Side-chain changes in a nanobody against a lipocalin-like protein

The target is a lipocalin-like domain-containing protein from Bacteroidota: MSNSLVGQWRADVNDNSTMNLYGDIIMEFQPNGNLIYTVFEEGNKSIIYLNYEIVDNYLITDQPSEPKKEITAFRLVDSTLELNYDGNKSVFIRIK

The starting binder is a nanobody (VHH): QVQLVESGGGLVQAGGSLRLSCAVSGRGALIRVIGWFRQAPGKEREFVATIRTSDDGTLYADSVKGRFTISRDTAKNMVFLQMNSLKIEDTALYYCAVSFNPDGRLGTDDDEYNYWGQGTQVTVSS

This is the structural model for those sequences.
């Protein structure tokens, strides 16, 4: 089932807080509940597989290695996804 | 970019203590496990201690249990290894490392780690 986050979102490289928290990454939200982080490094990349749910303005992520799910508040304005995790703001821009 | 800078290594007599520090910067929202490993000359790198960032759960190698303690200062993005009752066989280059996605374990295998520091030398003399 489609939701407002479905698509690909890249970290806003001009936002210092986002770069410090995540660095240059892409988050891909799939309709089936899969969430994929692509983590870019010079000459390399890493892939992280998660599951996600949306409840109101909260993003609930489940990373299989972790003992419990994480809850992140989010806000959408046009093509901008703003995440707030325990007061730490980050900004992502839709690319698909 | 994650940067890991170890410090606190040095020469110490057997039975003594040292405290290693690891300053971790970058990608803090992705880091799930921080670990200490060590490598003695001619040996493979081995797990020493790990700490999970979500709940501060820890795991220790049997050879260091009761003597070493891993801890964090989350406000300063620092991880520590307090090493007490040091033995000659603890002599090694000690590495700090971080993992974004440890595979079902608390990061005891070095292939689960994404970034490594340069290491700090600990030498225990008789």
């Amino acid at each position: 089932m489609s939701n407002s986050l479905v698509g690909q979102w890249r970290a806003d490289v001009n936002d210092n807080s986002t770069m410090n928290l995540y660095g240059d990454i892409i988050m891909e939200f799939q309709p089936n509940g899969n969430l994929i982080y692509t983590v870019f490094e010079e000459g390399n990349k890493s892939i992280i597989y998660l599951n996600y749910e949306i409840v109101d303005n909260y993003l609930i992520t489940d990373q299989p290695s972790e003992p419990k799910k994480e809850i992140t508040a989010f806000r959408l304005v046009d093509s901008t996804l703003e995440l707030n995790y325990d007061g730490n703001k980050s900004v992502f821009i839709r690319i698909k | 970019q994650v940067q890991l800078v170890e410090s606190g290594g040095g020469l110490v007599q057997a039975g003594g203590s040292l405290r290693l520090s690891c300053a971790v910067s970058g990608r803090g929202a992705l880091i799930r496990v921080i670990g200490w490993f060590r490598q003695a000359p001619g040996k493979e790198r081995e797990f020493v201690a790990t700490i999970r960032t979500s709940d501060d759960g820890t795991l220790y190698a049997d050879s260091v249990k009761g003597r070493f303690t891993i801890s964090r200062d989350t406000a300063k993005n620092m991880v520590f290894l307090q090493m007490n009752s040091l033995k000659i066989e603890d002599t090694a280059l000690y590495y700090c490392a971080v993992s974004f996605n440890p595979d079902g374990r608390l990061g005891t295998d070095d292939d689960e780690y994404n970034y490594w520091g340069q290491g700090t030398q600990v030498t225990v003399s008789s």

The site spans the target's helical stretch M19 to Y22, strand residues including Y37, V39, E41 and I48, and a segment from Q63 to E70. The nanobody approaches with its three binding loops: CDR1 (including positions 26 to 32), CDR2 (52 to 57) and CDR3 (100 to 115). Numbering is sequential along each chain and follows no antibody scheme. Below, changed residues always belong to the binder, and the partners they touch belong to the target.

Nothing here is measured: every structure and outcome is a computed prediction. Each trial modifies the current lead, the best design so far.

1. The first changes are G28L, R32K and G57A. G28 makes a backbone hydrogen bond with L21, R32 contacts Q63 and E66 and forms a salt bridge with E70, and G57 has no lasting partner. Basically, the set pushes predicted binding upward and becomes the current lead. L28 adds a backbone bond to N20, while K32 keeps the salt bridge but gives up a hydrogen bond to Q63. Leucine, less flexible than glycine, may steady the loop, though no single change can take the credit.

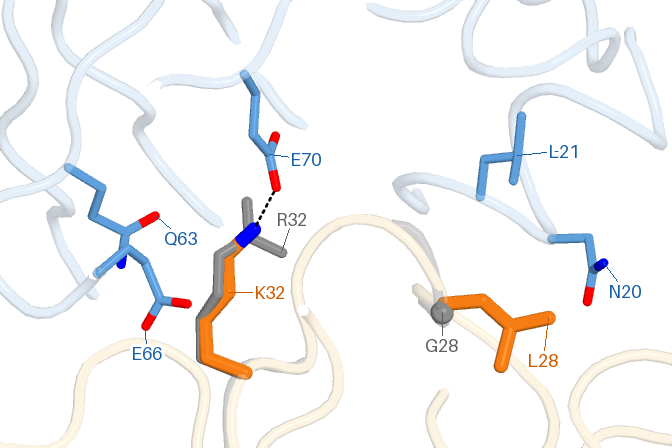
R32K and G28L near target N20, L21, Q63 and E70, with old side chains gray, new ones orange and target residues blue. These views use one predicted model apiece and draw its polar contacts as dashes; the text follows the consensus of the predictions, so the two can differ.

2. Next come L30Y, K32H and N101T. L30 rests against Y22, Y37 and V39, K32 pairs with E70, and N101 hydrogen-bonds to Q63 and S65. Relative to the current lead, these make the nanobody a far poorer predicted binder. No reliable placement emerges. Tyrosine may fit the leucine's hydrophobic niche badly, and mostly neutral histidine would weaken the salt bridge.

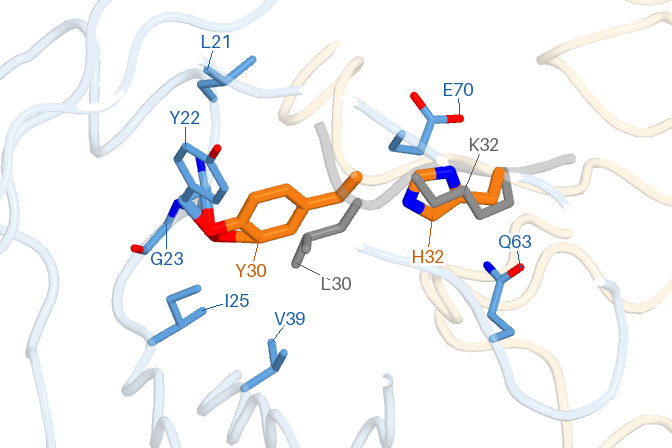
L30Y and K32H near target Y22, V39, Q63 and E70.

3. This trial combines G26S, L30Y and F100L. G26 grazes N20, L30 occupies its niche, and the F100 backbone bonds to Q63. Introduce these and what you get is a steep decline in predicted binding. The new contacts are uncertain. L30Y recurs from trial 2, which casts suspicion on it without isolating it.

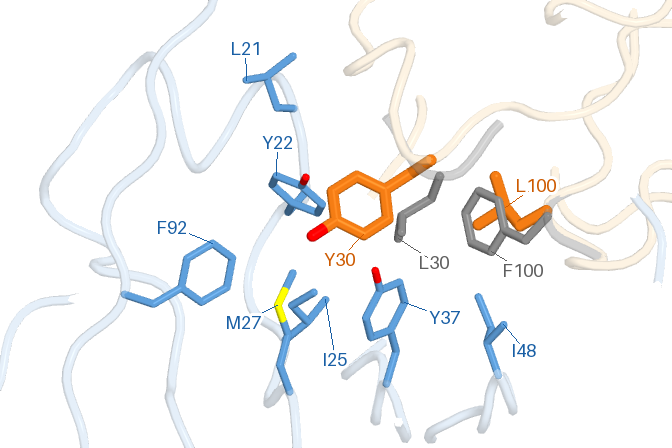
L30Y and F100L laid onto the current lead's pose, near target Y22, Y37 and I48.

4. Now take R27L, L28T and P102L. R27 bonds to the backbones of N20, Y22 and F40, L28 to those of N20 and L21, and P102 leans on S65. Basically, the trio pushes modelled binding sharply downward. The complex is too uncertain to interpret, but leucine cannot supply arginine's side-chain hydrogen bonds, which may matter.

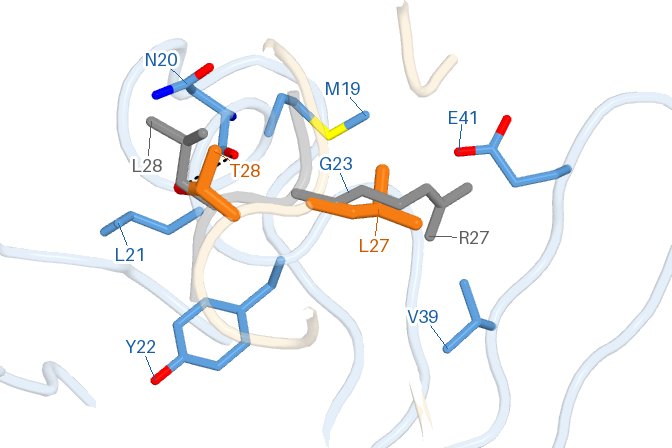
R27L and L28T near target N20, L21, Y22 and V39.

5. G26Q, L28N and K32Y alter the glycine beside N20, the leucine bonded to N20 and L21, and the lysine paired with E70. Relative to the current lead, the result is a much poorer predicted binder. It has no dependable pose. Removing the positive charge next to acidic E66 and E70 is one plausible cost.

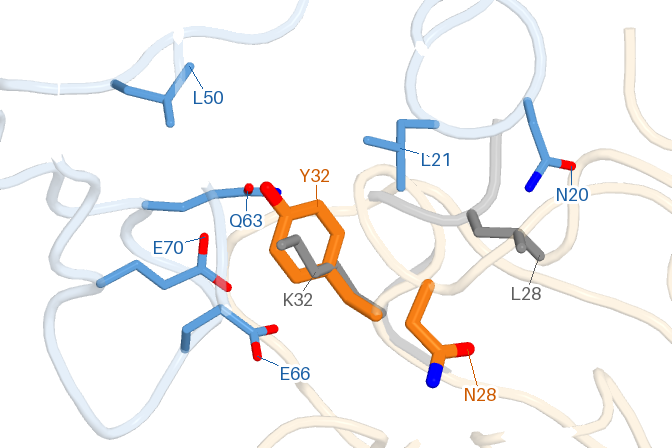
L28N and K32Y laid onto the current lead's pose, near target N20, L21, E66 and E70.

6. L30F, F100M and N101D replace the leucine against Y22, Y37 and V39 and the CDR3 residues bonded to Q63. Introduce them and you get a large drop in computed binding. The placement is unclear. Phenylalanine is hydrophobic but may have the wrong shape, and aspartate lacks asparagine's side-chain hydrogen-bond donor.

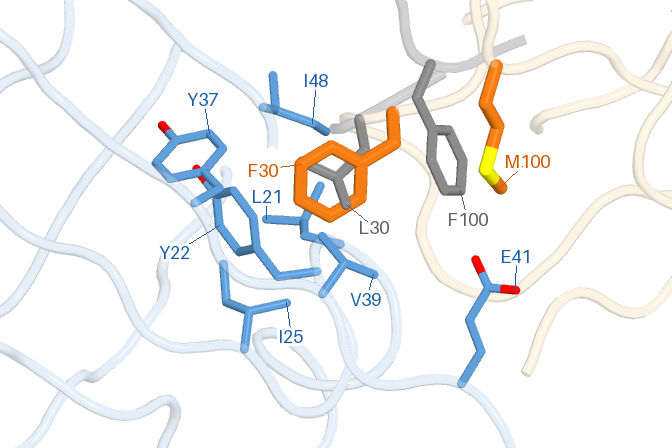
L30F and F100M near target Y22, Y37, V39 and I48.

7. Here the changes are L30Y, D55Y and P102S. L30 sits in its niche, D55 brushes P67, and P102 touches S65. Basically, predicted binding falls a long way. No trustworthy contacts emerge, but L30Y has now fared badly with different companions, suggesting that the niche suits leucine better.

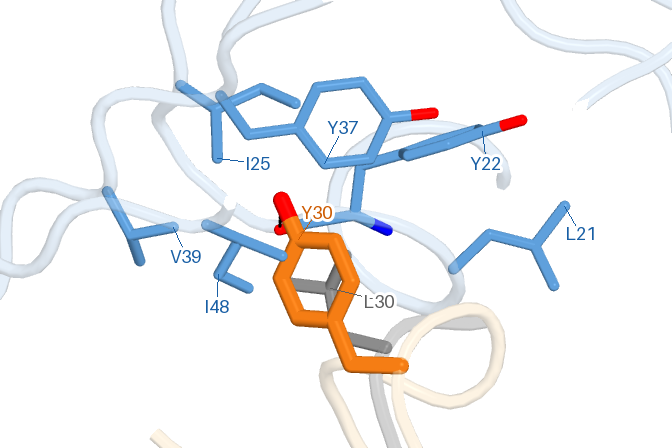
L30Y near target Y22, I25, Y37 and V39.

8. L30A, K32E and F100L affect the same niche, the E70 salt bridge and the backbone link to Q63, respectively. Against the current lead, they make a far weaker predicted binder. Its position is unresolved. Alanine probably underfills the niche, while glutamate would face like charges on E66 and E70.

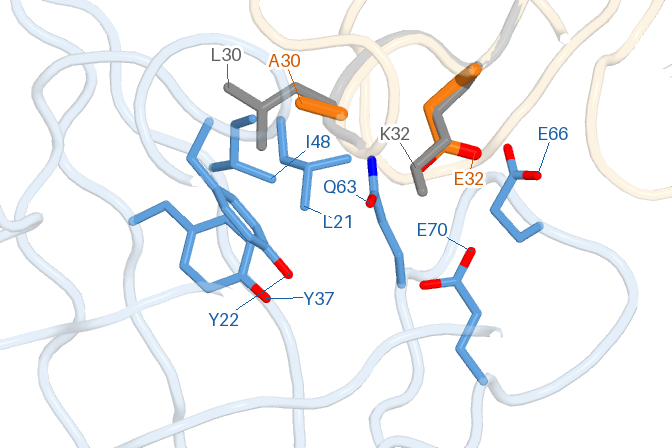
L30A and K32E laid onto the current lead's pose, near target Y22, Y37, E66 and E70.

9. Consider A57G, F100L and D110E. Neither A57 nor D110 has a steady partner, and F100 bonds to Q63 through its backbone. Introduce these and you get an improvement in predicted binding, so this becomes the current lead, with glycine restored at 57. L100 keeps the backbone bond, and G57 and E110 make no lasting contact. Elsewhere, binder R27 gains a salt bridge and binder Y115 a hydrogen bond, both with target E41, while binder L30 loses V39 and binder S54 its bond to E66. A small resettling toward E41 may explain the gain, but which change causes it is unknown.

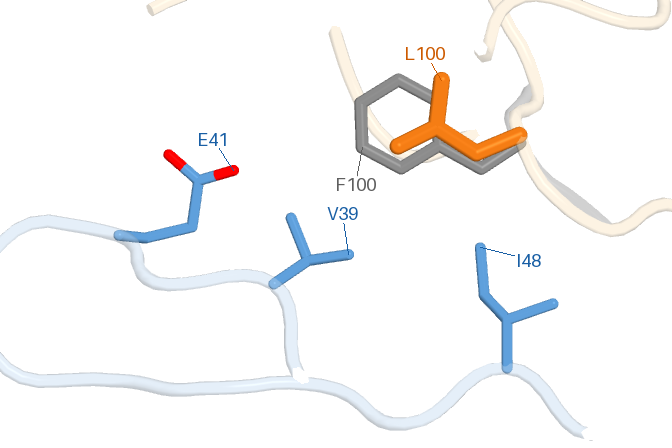
F100L near target V39, E41 and I48.

10. R27Y, L28F and K32R all fall in CDR1. R27 now reaches E41 as well as the target backbone, L28 bonds to N20 and L21, and K32 pairs with E70. Basically, these push expected binding far downward. No convincing pose results. Arginine at 32 reaches E70 in the starting design, so the new aromatic residues are likelier causes.

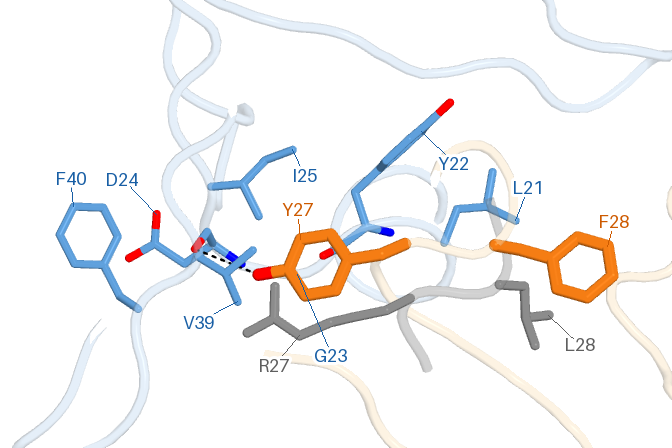
R27Y and L28F near target L21, Y22, G23 and F40.

11. G26E, L28I and D55N change the residues beside N20 and L21, plus a light contact with P67. Relative to the current lead, the nanobody becomes a much poorer binder in the prediction. There are no reliable contacts to explain why, although replacing flexible glycine or adding beta-branched isoleucine could distort CDR1.

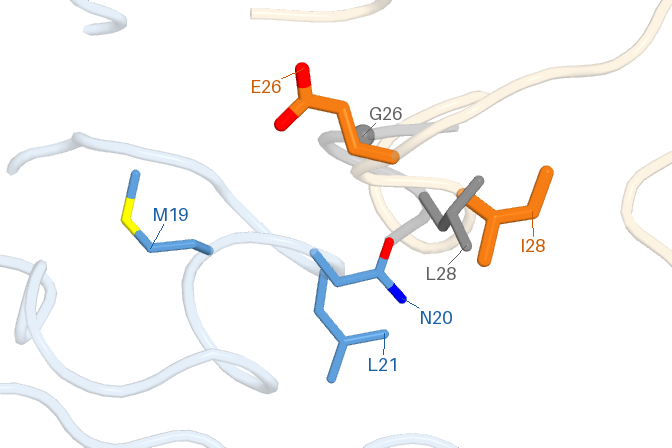
L28I and G26E laid onto the current lead's pose, near target M19, N20 and L21.

12. Next are G26N, N101Y and Y115N. G26 skims N20, N101 touches I48 and bonds to Q63, and Y115 bonds to E41. Introduce them and you get a marked decline in modelled binding. N26 gains a backbone bond to N20, but Y101 lies against S46 and I48 without bonding to Q63, and N115 loses E41. Binder K32 and P102 also slip off Q63 and S65. The lost CDR3 hydrogen bonds probably outweigh the additions.

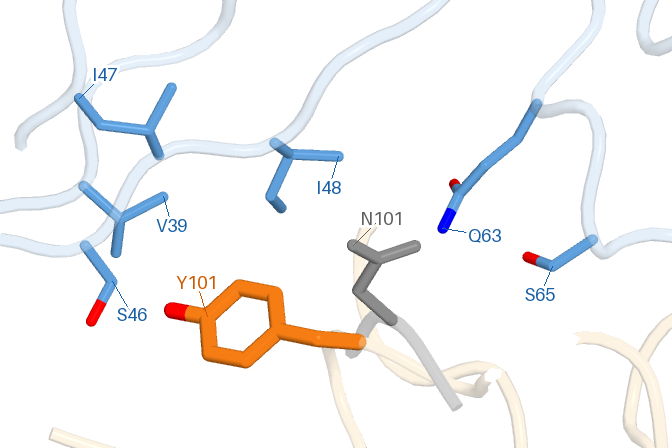
N101Y near target S46, I48, Q63 and S65.

13. R27I, L28Y and A29R rewrite the stretch whose backbone pairs with N20 and L21, where A29 also nestles against L21, Y22 and Y85. Basically, they drive predicted binding steeply downward. The backbone pairing survives, and R29 adds hydrogen bonds to Y22 and T72 and a salt bridge with E70. However, I27 loses arginine's bonds to Y22, F40 and E41, and binder Y115 loses its E41 bond. New contacts apparently do not make up for that network.

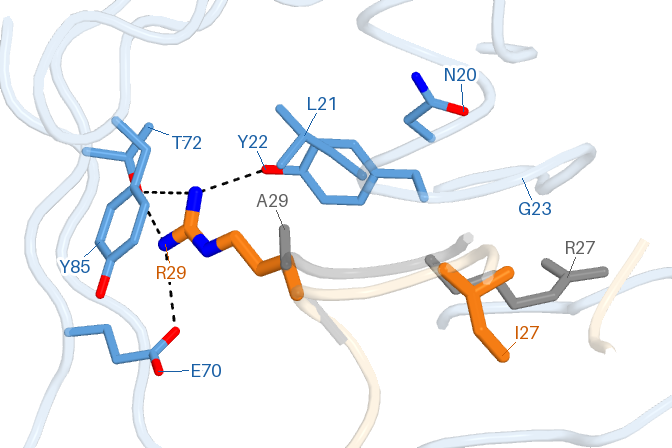
R27I and A29R near target Y22, E70, T72 and Y85.

14. G26L, L28Y and K32D again involve the residues beside N20 and L21 and the partner of E70. Compared with the current lead, this is a far poorer predicted binder. It cannot be placed with confidence. As in trial 8, an acid at 32 is likely to be repelled by E66 and E70.

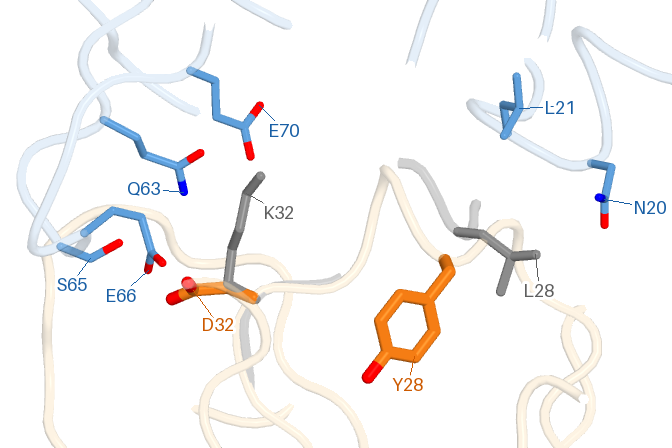
L28Y and K32D laid onto the current lead's pose, near target N20, L21, E66 and E70.

15. L28A, R52H and Y115F touch each loop. L28 bonds to N20 and L21, R52 rests on P67, and Y115 bonds to E41. Introduce these and you get a decline in predicted binding. A28 retains the backbone bonds, H52 only grazes E66, and F115 touches E41 but lacks the hydroxyl to bond with it. Binder R27 also loses V39 and its E41 salt bridge, so a looser hold on E41 may contribute.

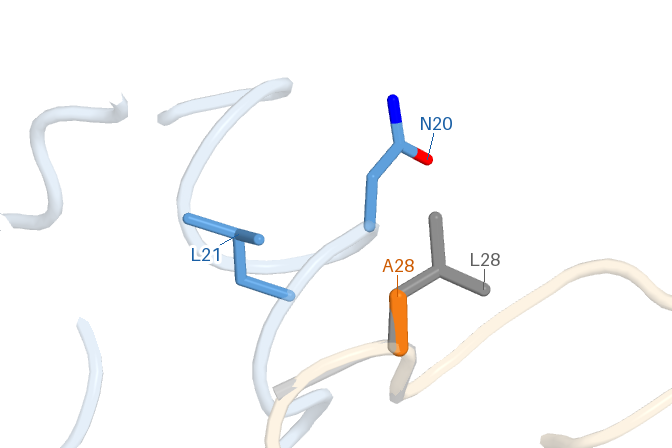
L28A near target N20 and L21.

16. R27K, R52L and Y115R replace the partners of E41 and the arginine on P67. Basically, they push computed binding a long way down. The pose shifts: K27 keeps its backbone bond to N20 but loses the bonds to Y22, F40 and E41, L52 has no steady contact, and R115 forms a salt bridge with E41. Charge alone seems insufficient at 27, where arginine's broad tip can donate hydrogen bonds in several directions.

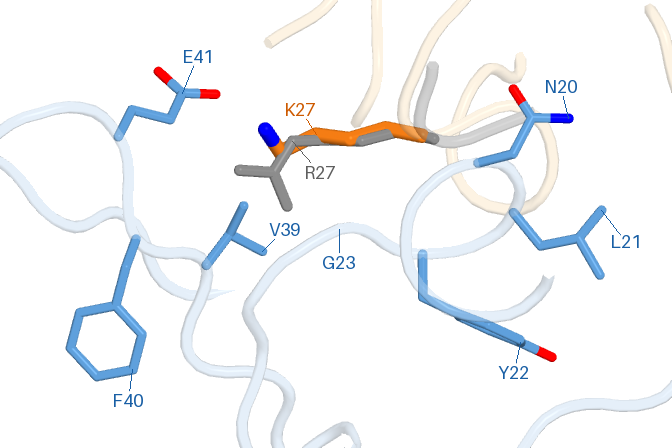
R27K near target Y22, V39, F40 and E41.

17. Now try G26L, L28M and S54D. G26 and L28 lie along N20, while S54 lightly touches E66, P67 and K68. Relative to the current lead, they make a much weaker predicted binder. With the pose uncertain, the reasons are guesses: CDR1 may need glycine at 26, and aspartate may repel E66.

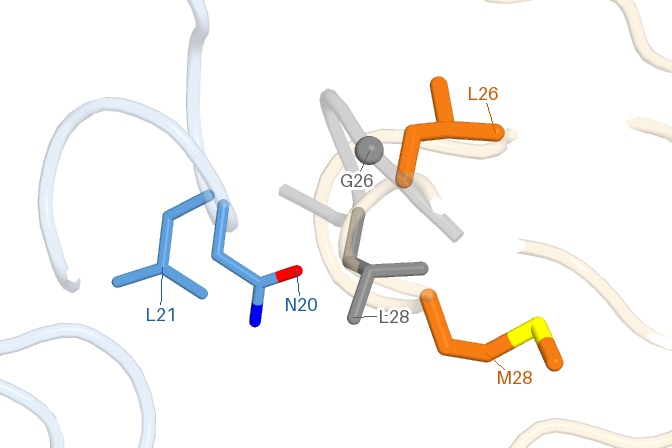
L28M and G26L laid onto the current lead's pose, near target N20 and L21.

18. L30I, R52V and D55L change the leucine against Y22 and Y37 and the CDR2 residues beside P67. Introduce them and you get a large decline in expected binding. No credible placement emerges. Even leucine's isomer may fit the niche poorly, though the CDR2 changes could equally be responsible.

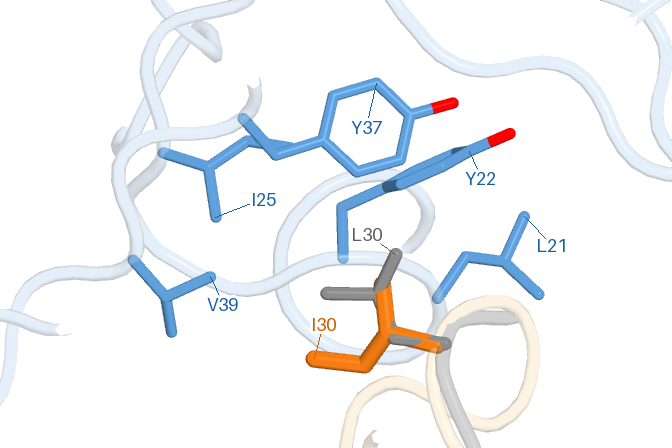
L30I laid onto the current lead's pose, near target Y22, Y37 and V39.

The best design overall comes from trial 9. It differs from the start by G28L, R32K, F100L and D110E, and is predicted to bind far better, with a confidently modelled interface.

Its sequence is: QVQLVESGGGLVQAGGSLRLSCAVSGRLALIKVIGWFRQAPGKEREFVATIRTSDDGTLYADSVKGRFTISRDTAKNMVFLQMNSLKIEDTALYYCAVSLNPDGRLGTDEDEYNYWGQGTQVTVSS

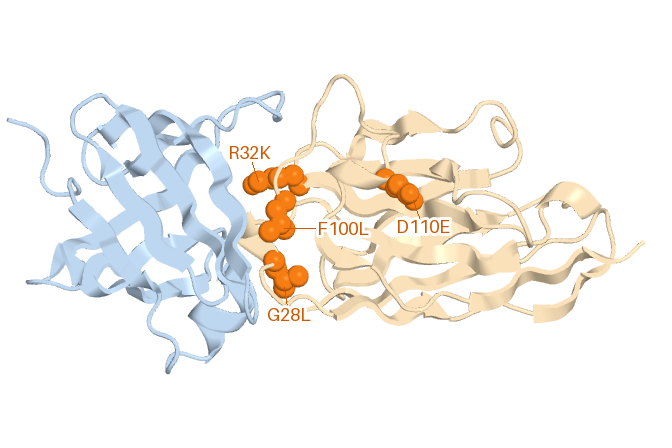
The final complex, with the target pale blue, the binder pale orange and side chains that differ from the start as orange spheres.

What does this target want? The predictions favor a CDR1 whose backbone at 27 to 29 pairs with target N20 and L21. Around that, they favor arginine at 27 to reach E41 and the Y22 and F40 backbones, small alanine at 29, leucine at 30 against Y22 and Y37, and a positive residue at 32 facing E70. In the other loops, they favor R52 against P67, P102 against S65, and hydrogen-bonding side chains at 101 and 115: asparagine for Q63 and tyrosine for E41. Binder positions 28 and 100 bond through their backbones, and leucine serves at both.

The predictions disfavor combinations that replace binder G26, reshape L30, remove the positive charge at 32, or give up the bonds made by R27, N101 and Y115, even in exchange for new contacts. Because every trial changes several residues together, these preferences remain inferences about individual positions.